Side-chain replacements in a minibinder against a Pseudoclavibacter WXG100 protein

Target, a WXG100 family type VII secretion protein: MAGNGMKGMVIEEGERVVQQIGVRINMEETRITALQAIIAALQASWHGPDSQMMIERLEQAVQLDQQLIQVLEGKKAQLQKDIQEQEATSSS

Starting binder, 66 residues: LSELAIKILEKSLPLMYEIRDIVEYNGLNQFIDPIDMYIESLQAELEIAVEEEEEELEEEEEEEED

The two are predicted to dock like this:
């Protein structure tokens, strides 16, 4: 009557997916840092009207990527919560 | 949540292609590689988000026998 196997398999897979989401979030943060470095370089060195348009485009890209990070963090948090509920049920 | 990620990425990719065109047109070649890496990462995230949305839809349509 010990039903550990099914819930243990779900928990292990869930933890792996949480790890993968964490890697994806870190990649997005690195991408934001790279875009912000480009913005800083343009502000320091390029002052034509096209530079303002490009900086605006880059800032929009940063904002969109921040929104993507929020979606990924929401997915990670929900999965972590689901795993914790499974662990409480299975391990007691 | 996957549908939202897809919508975000469908806005981000054309924006980054526009940025790349501006960079190339103005001869700012030092930025091309970082921009291409970013575009490749966005493409990978879009592919993942589409796969995740398909899995979410399959879960909604699947009937489990009681």
């Amino acid at each position: 009557m010990a039903g550990n196997g099914m819930k243990g398999m779900v928990i292990e897979e869930g933890e792996r997916v949480v790890q993968q989401i964490g890697v994806r979030i870190n990649m997005e943060e690195t991408r934001i840092t790279a875009l912000q470095a480009i913005i800083a370089a343009l502000q320091a060195s390029w002052h034509g009207p096209d530079s303002q348009m490009m900086i605006e485009r880059l800032e929009q890209a940063v904002q969109l990527d921040q929104q993507l990070i929020q979606v990924l963090e929401g997915k990670k948090a929900q999965l972590q919560k689901d795993i914790q509920e499974q662990e409480a049920t299975s391990s007691s | 949540l996957s549908e939202l990620a897809i919508k975000i990425l469908e806005k981000s990719l054309p924006l980054m292609y526009e940025i790349r065109d501006i960079v190339e047109y103005n001869g700012l070649n030092q930025f091309i590689d970082p921009i291409d890496m970013y575009i490749e990462s966005l493409q990978a995230e879009l592919e993942i988000a589409v796969e995740e949305e398909e899995e979410e839809l399959e879960e909604e349509e699947e009937e489990e026998e009681d």

The site was helical apart from the loop residue W46. On the target, hydrophobic residues such as I38, L42, M54, L58, L64 and L68 were accompanied by the basic R24, R31, R57 and K75. The binder met them with two helices and their connecting loop. All structures and outcomes here were computed from models of the interface rather than measured. Each mutant was compared with the baseline, the best design up to that point.

S2R+L42M+E52K was predicted to be a far weaker binder. No reliable pose emerged. In the baseline, binder S2 hydrogen-bonded to target K75, E52 formed salt bridges with target R24 and K75, and binder L42 only grazed target D65. Placing two positive side chains beside a positive patch plausibly caused repulsion.

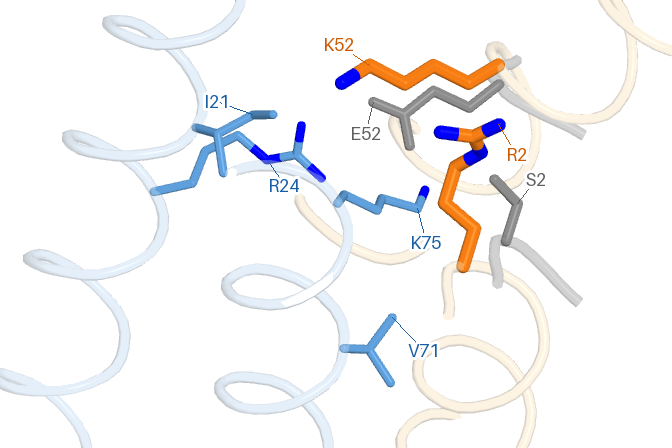
E52K and S2R overlaid on the baseline pose near target R24 and K75, with old side chains gray, new ones orange and target residues blue. Dashes in these pictures mark polar contacts in a single prediction; the text counts only contacts that most of the models share.

The predicted affinity of M16Q+F31A+E52D decreased sharply. Its placement was uncertain. Binder F31 had rested on target I38, A41 and L42, a hydrophobic patch that alanine could hardly cover. Aspartate kept the charge at 52 with less reach, and glutamine added polarity where M16 had brushed target L35. Any of these could have contributed.

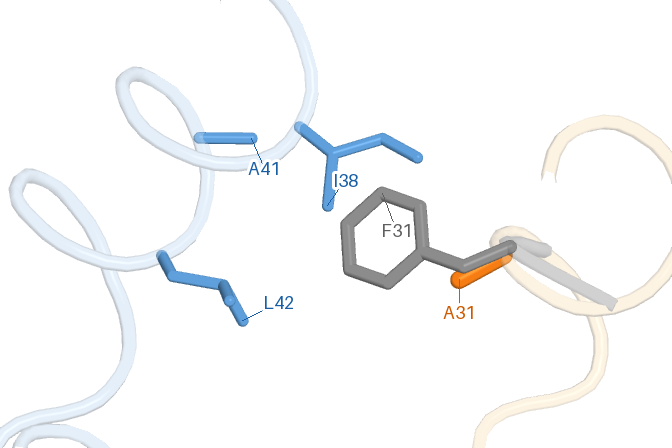
F31A overlaid on the baseline pose beside target I38, A41 and L42.

Calculations indicated that L15V+E61R was about neutral toward complex formation. Binder L15 had contacted target R57, Q60 and A61, and the smaller valine retained R57 and Q60. Binder position 61 had no lasting contact with either charge. The baseline stayed.

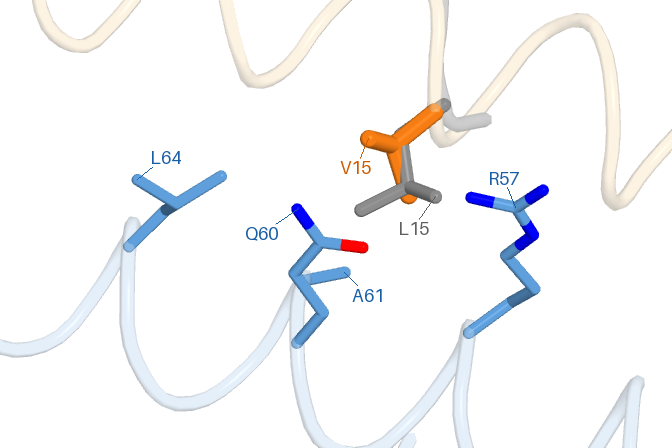
L15V with target R57, Q60, A61 and L64.

I8R+L9P+I19Y was flagged for a large drop in predicted affinity. It gave no dependable complex. Binder I8 had lain against target L64, Q67 and L68, L9 against L68, and I19 against M54, R57 and L58. A charge among leucines, a proline within the first helix and a bulky ring at 19 were all plausible liabilities.

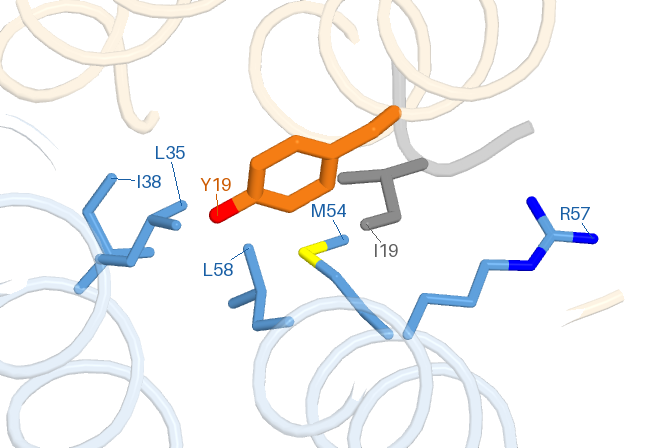
I19Y with target M54, R57 and L58.

For L1I+I48H, the predicted outcome was a large loss of affinity. The pose was unresolved. Binder L1 had leaned on target K75 and I48 on target R24. Histidine may have suited the arginine's aliphatic stem less well, but these modest contacts did not explain so large an effect.

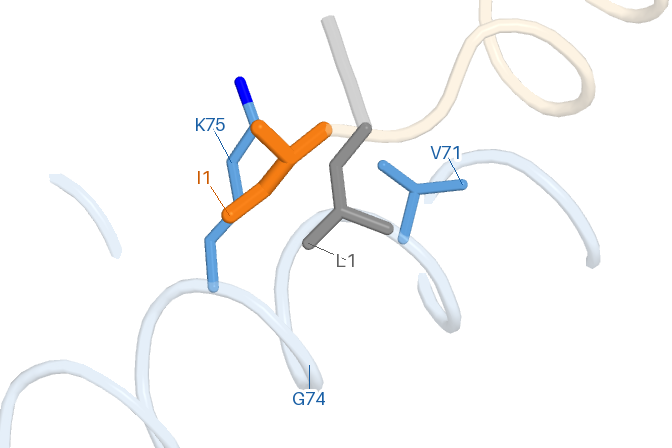
L1I overlaid on the baseline pose near target V71, G74 and K75.

Swapping in S41R+E52P was expected to leave a much weaker binder. The model found no convincing arrangement. Binder S41 had sat against target R31, so arginine would bring bulk and like charge there. Proline would remove the salt bridges from binder position 52 and could distort the second helix.

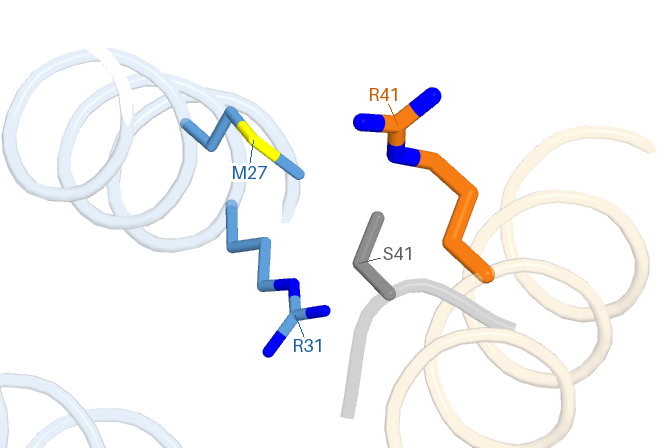
S41R with target M27 and R31.

Computed affinity fell steeply for I8F+I19L+E45N. Its binding mode was uncertain. The replacements at binder positions 8 and 19 stayed hydrophobic but changed shape against target L64, L68 and L58. Asparagine gave up the salt bridge between binder E45 and target R24, although it also removed a charge near the acidic target E28.

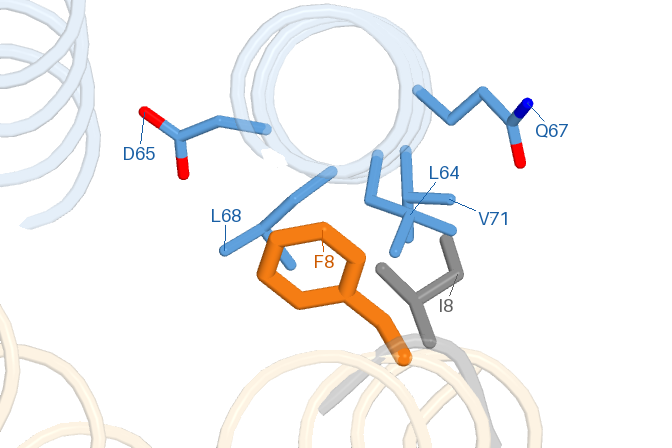
I8F overlaid on the baseline pose among target L64, Q67, L68 and V71.

The calculations showed I19N+N26E strongly disfavoring the complex. No trustworthy pose was obtained. Asparagine put a polar amide where binder I19 had met target M54 and L58. Binder N26 had just reached target D50, which could repel a glutamate.

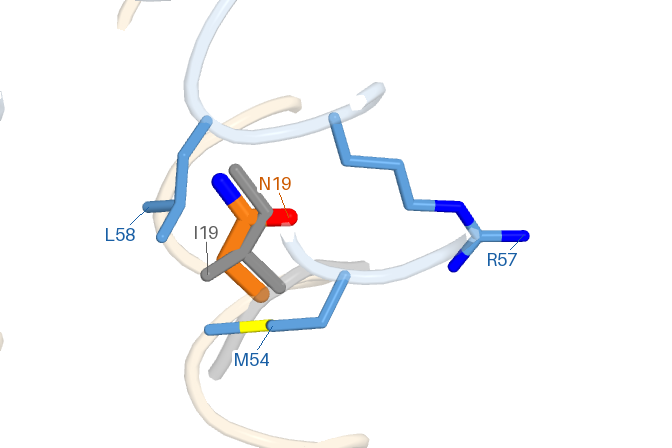
I19N with target M54, R57 and L58.

L1V+L42V+E45Q registered far lower in predicted affinity. Its position on the target was unsettled. Valine shortened binder L1, beside target K75, and binder L42, near target D65, and it generally suits helices less than leucine. Glutamine kept the length of binder E45 without the charge, so losing the salt bridge to target R24 was one possible cause.

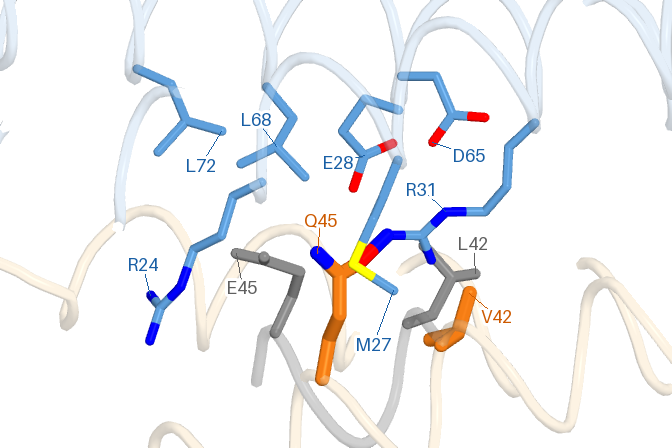
E45Q and L42V with target R24, E28, R31 and D65.

The prediction for V23I+F31L+Y38A was a large loss of affinity. Binder I23 still met target M54, while L31 kept target I38 and L42 but lost A41. Binder Y38 had contacted target R31, L35 and D65 and hydrogen-bonded to the A61 backbone, whereas alanine retained only R31. Binder E52 also lost its salt bridge to target K75. New contacts from binder M16 to target L35, and from P34 and I35 to target I38, apparently did not compensate.

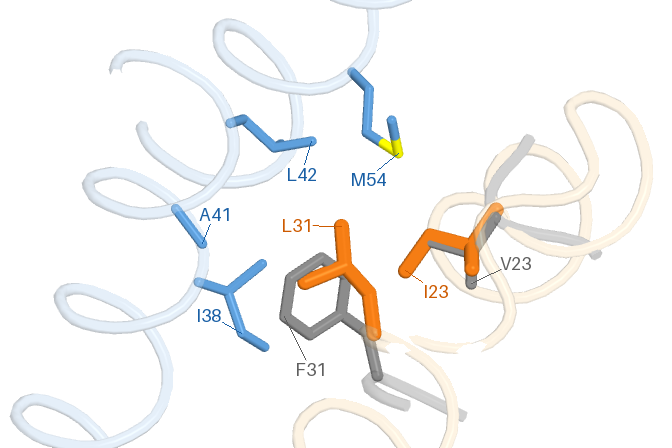
F31L and V23I with target I38, A41, L42 and M54.

Introducing L1S+S2P was predicted to give a stronger binder. Binder S1 only skimmed target V71, and P2 made no lasting contact, so both interactions with target K75 disappeared. Binder L9 and E45 also lost packing against target L68 and R24, respectively. The contacts did not explain the gain, though serine followed by proline can start a helix well. This mutant became the baseline.

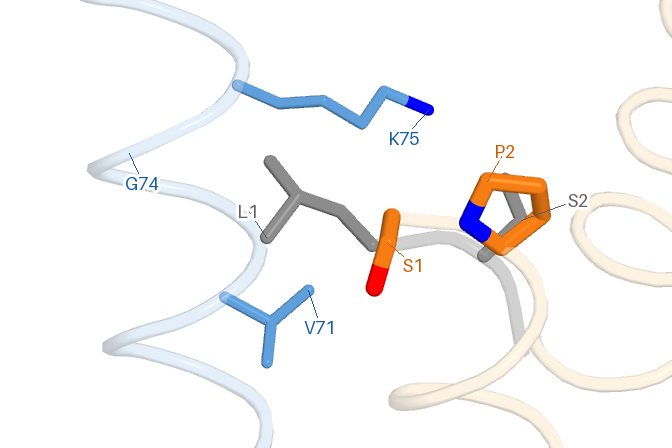
L1S and S2P with target V71, G74 and K75.

Predicted affinity was roughly maintained in L4R+L15V+Y25K. Binder R4 contacted target V71 as leucine had, presumably through its aliphatic stem, and V15 kept target R57, Q60 and A61. K25 came just within reach of target D50, which gained a hydrogen bond from binder N26, while binder F31 lost target A41. The replacements were not carried forward.

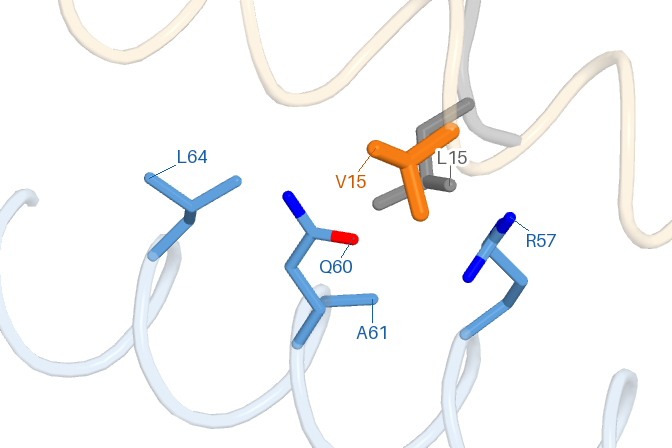
L15V beside target R57, Q60 and A61.

By calculation, L9T+E51A strongly disfavored complex formation. Binder position 9 grazed target L68 before and after, position 51 had no lasting contact, and binder S41 even gained a hydrogen bond to target R31. The contacts left the loss unexplained, although threonine may have destabilized the first helix.

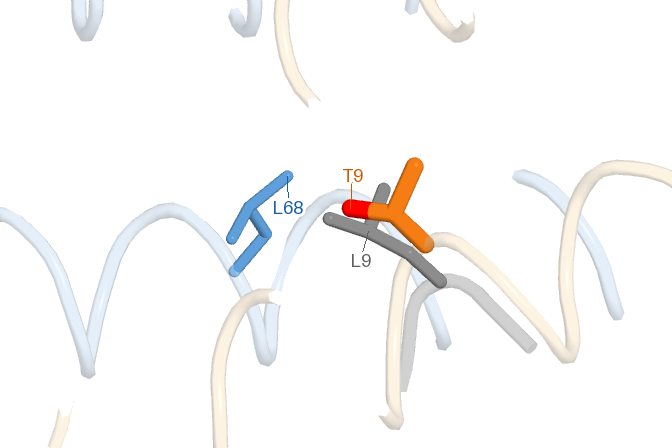
L9T beside target L68.

L4H+I8L+M16L was marked far down in predicted affinity. No reliable complex formed in the model. Histidine altered the binder's contact with target V71, and the leucines reshaped its surface near target L64, L68 and L35. Arginine had been tolerated at binder position 4, which cast some suspicion on the other two replacements.

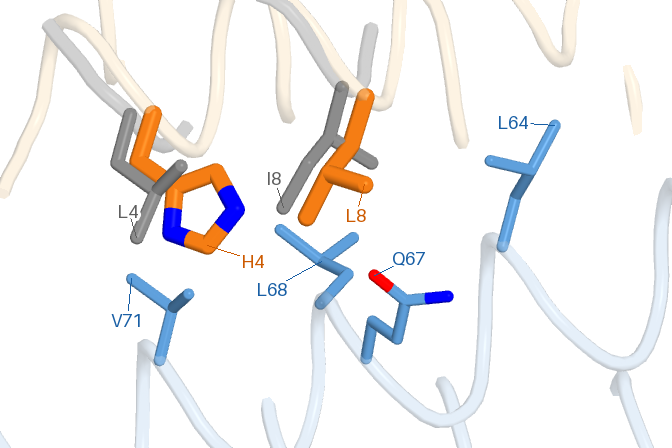
I8L and L4H with target L64, Q67, L68 and V71.

For P2S+S12M+I22M, the predicted outcome was a gain of affinity. The restored binder S2 again hydrogen-bonded to target K75. Binder S12 had scarcely reached target L64, whereas methionine lay against L64 and D65, and M22 added target R57 to the existing M54 contact. Long, flexible side chains plausibly filled spare room. Elsewhere, binder L9 regained target L68, L28 reached target M54, and Y38 traded packing on target D65 for a hydrogen bond, while E18 and I19 lost packing on target R57 and M54, respectively. All three replacements entered the baseline.

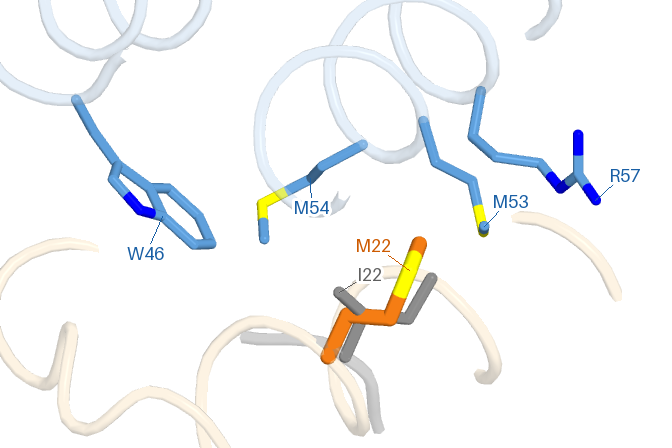
I22M with target W46, M53, M54 and R57.

Swapping in L15V+Y38A+S41G was expected to leave a stronger binder. Binder V15 kept the contacts of leucine. A38 gave up target L35 and D65 but stayed against target R31 and made a backbone hydrogen bond to it. G41 lost serine's hydrogen bond to target E28 and barely met R31. Binder L42 now contacted R31, and M16 contacted target L35, suggesting that smaller side chains let the surfaces settle closer. Y38A had also appeared in a much weaker predicted binder, so its effect probably depended on the accompanying replacements. This mutant became the baseline.

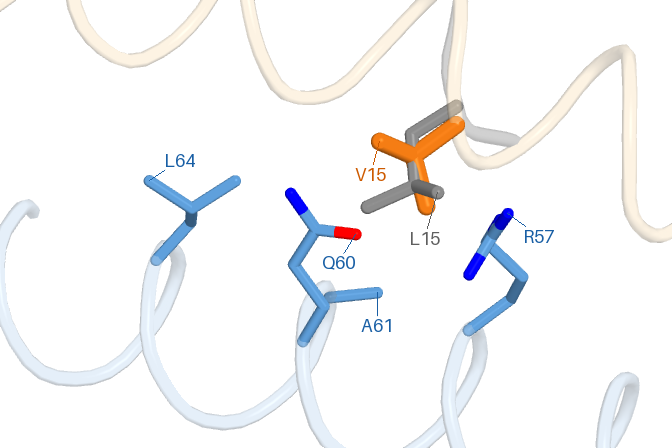
L15V against target R57, Q60, A61 and L64.

The best design carried L1S+S12M+L15V+I22M+Y38A+S41G and was predicted to bind far better than the start, with a confidently modelled interface.

Final binder: SSELAIKILEKMLPVMYEIRDMVEYNGLNQFIDPIDMAIEGLQAELEIAVEEEEEELEEEEEEEED

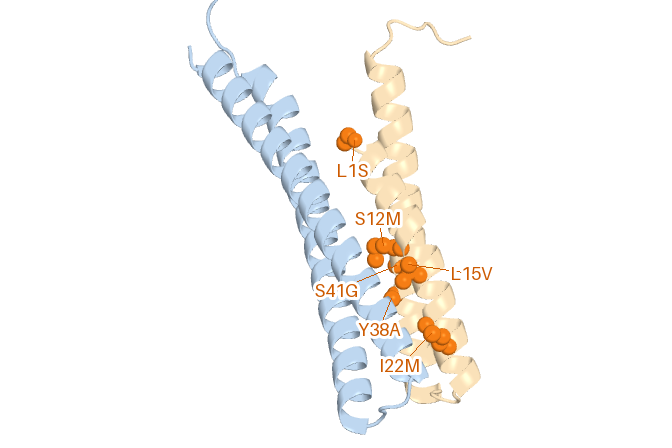
The final complex, with the target pale blue, the binder pale orange and side chains differing from the start as orange spheres.

Overall, the predictions favored hydrophobic coverage anchored by acidic side chains, although no replacement was tested alone. On the binder, they favored I8, L9 and M12 against target L64 and L68, I19 and M22 along target M53, M54, R57 and L58, and aromatic F31 over target I38, A41 and L42. Binder E18 paired with target R57, E45 and E52 with target R24, and E52 and E56 with target K75. Small residues at binder positions 38 and 41 together suited target R31, position 15 accepted leucine or valine, and serine served at position 1.

The predictions argued against positive charge facing target R24, R31 or K75, proline within either helix, and removing the binder's glutamates at 45 or 52. Every mutant that altered binder position 8, 9, 19 or 31 was also predicted to be far weaker, even when the new side chain was hydrophobic.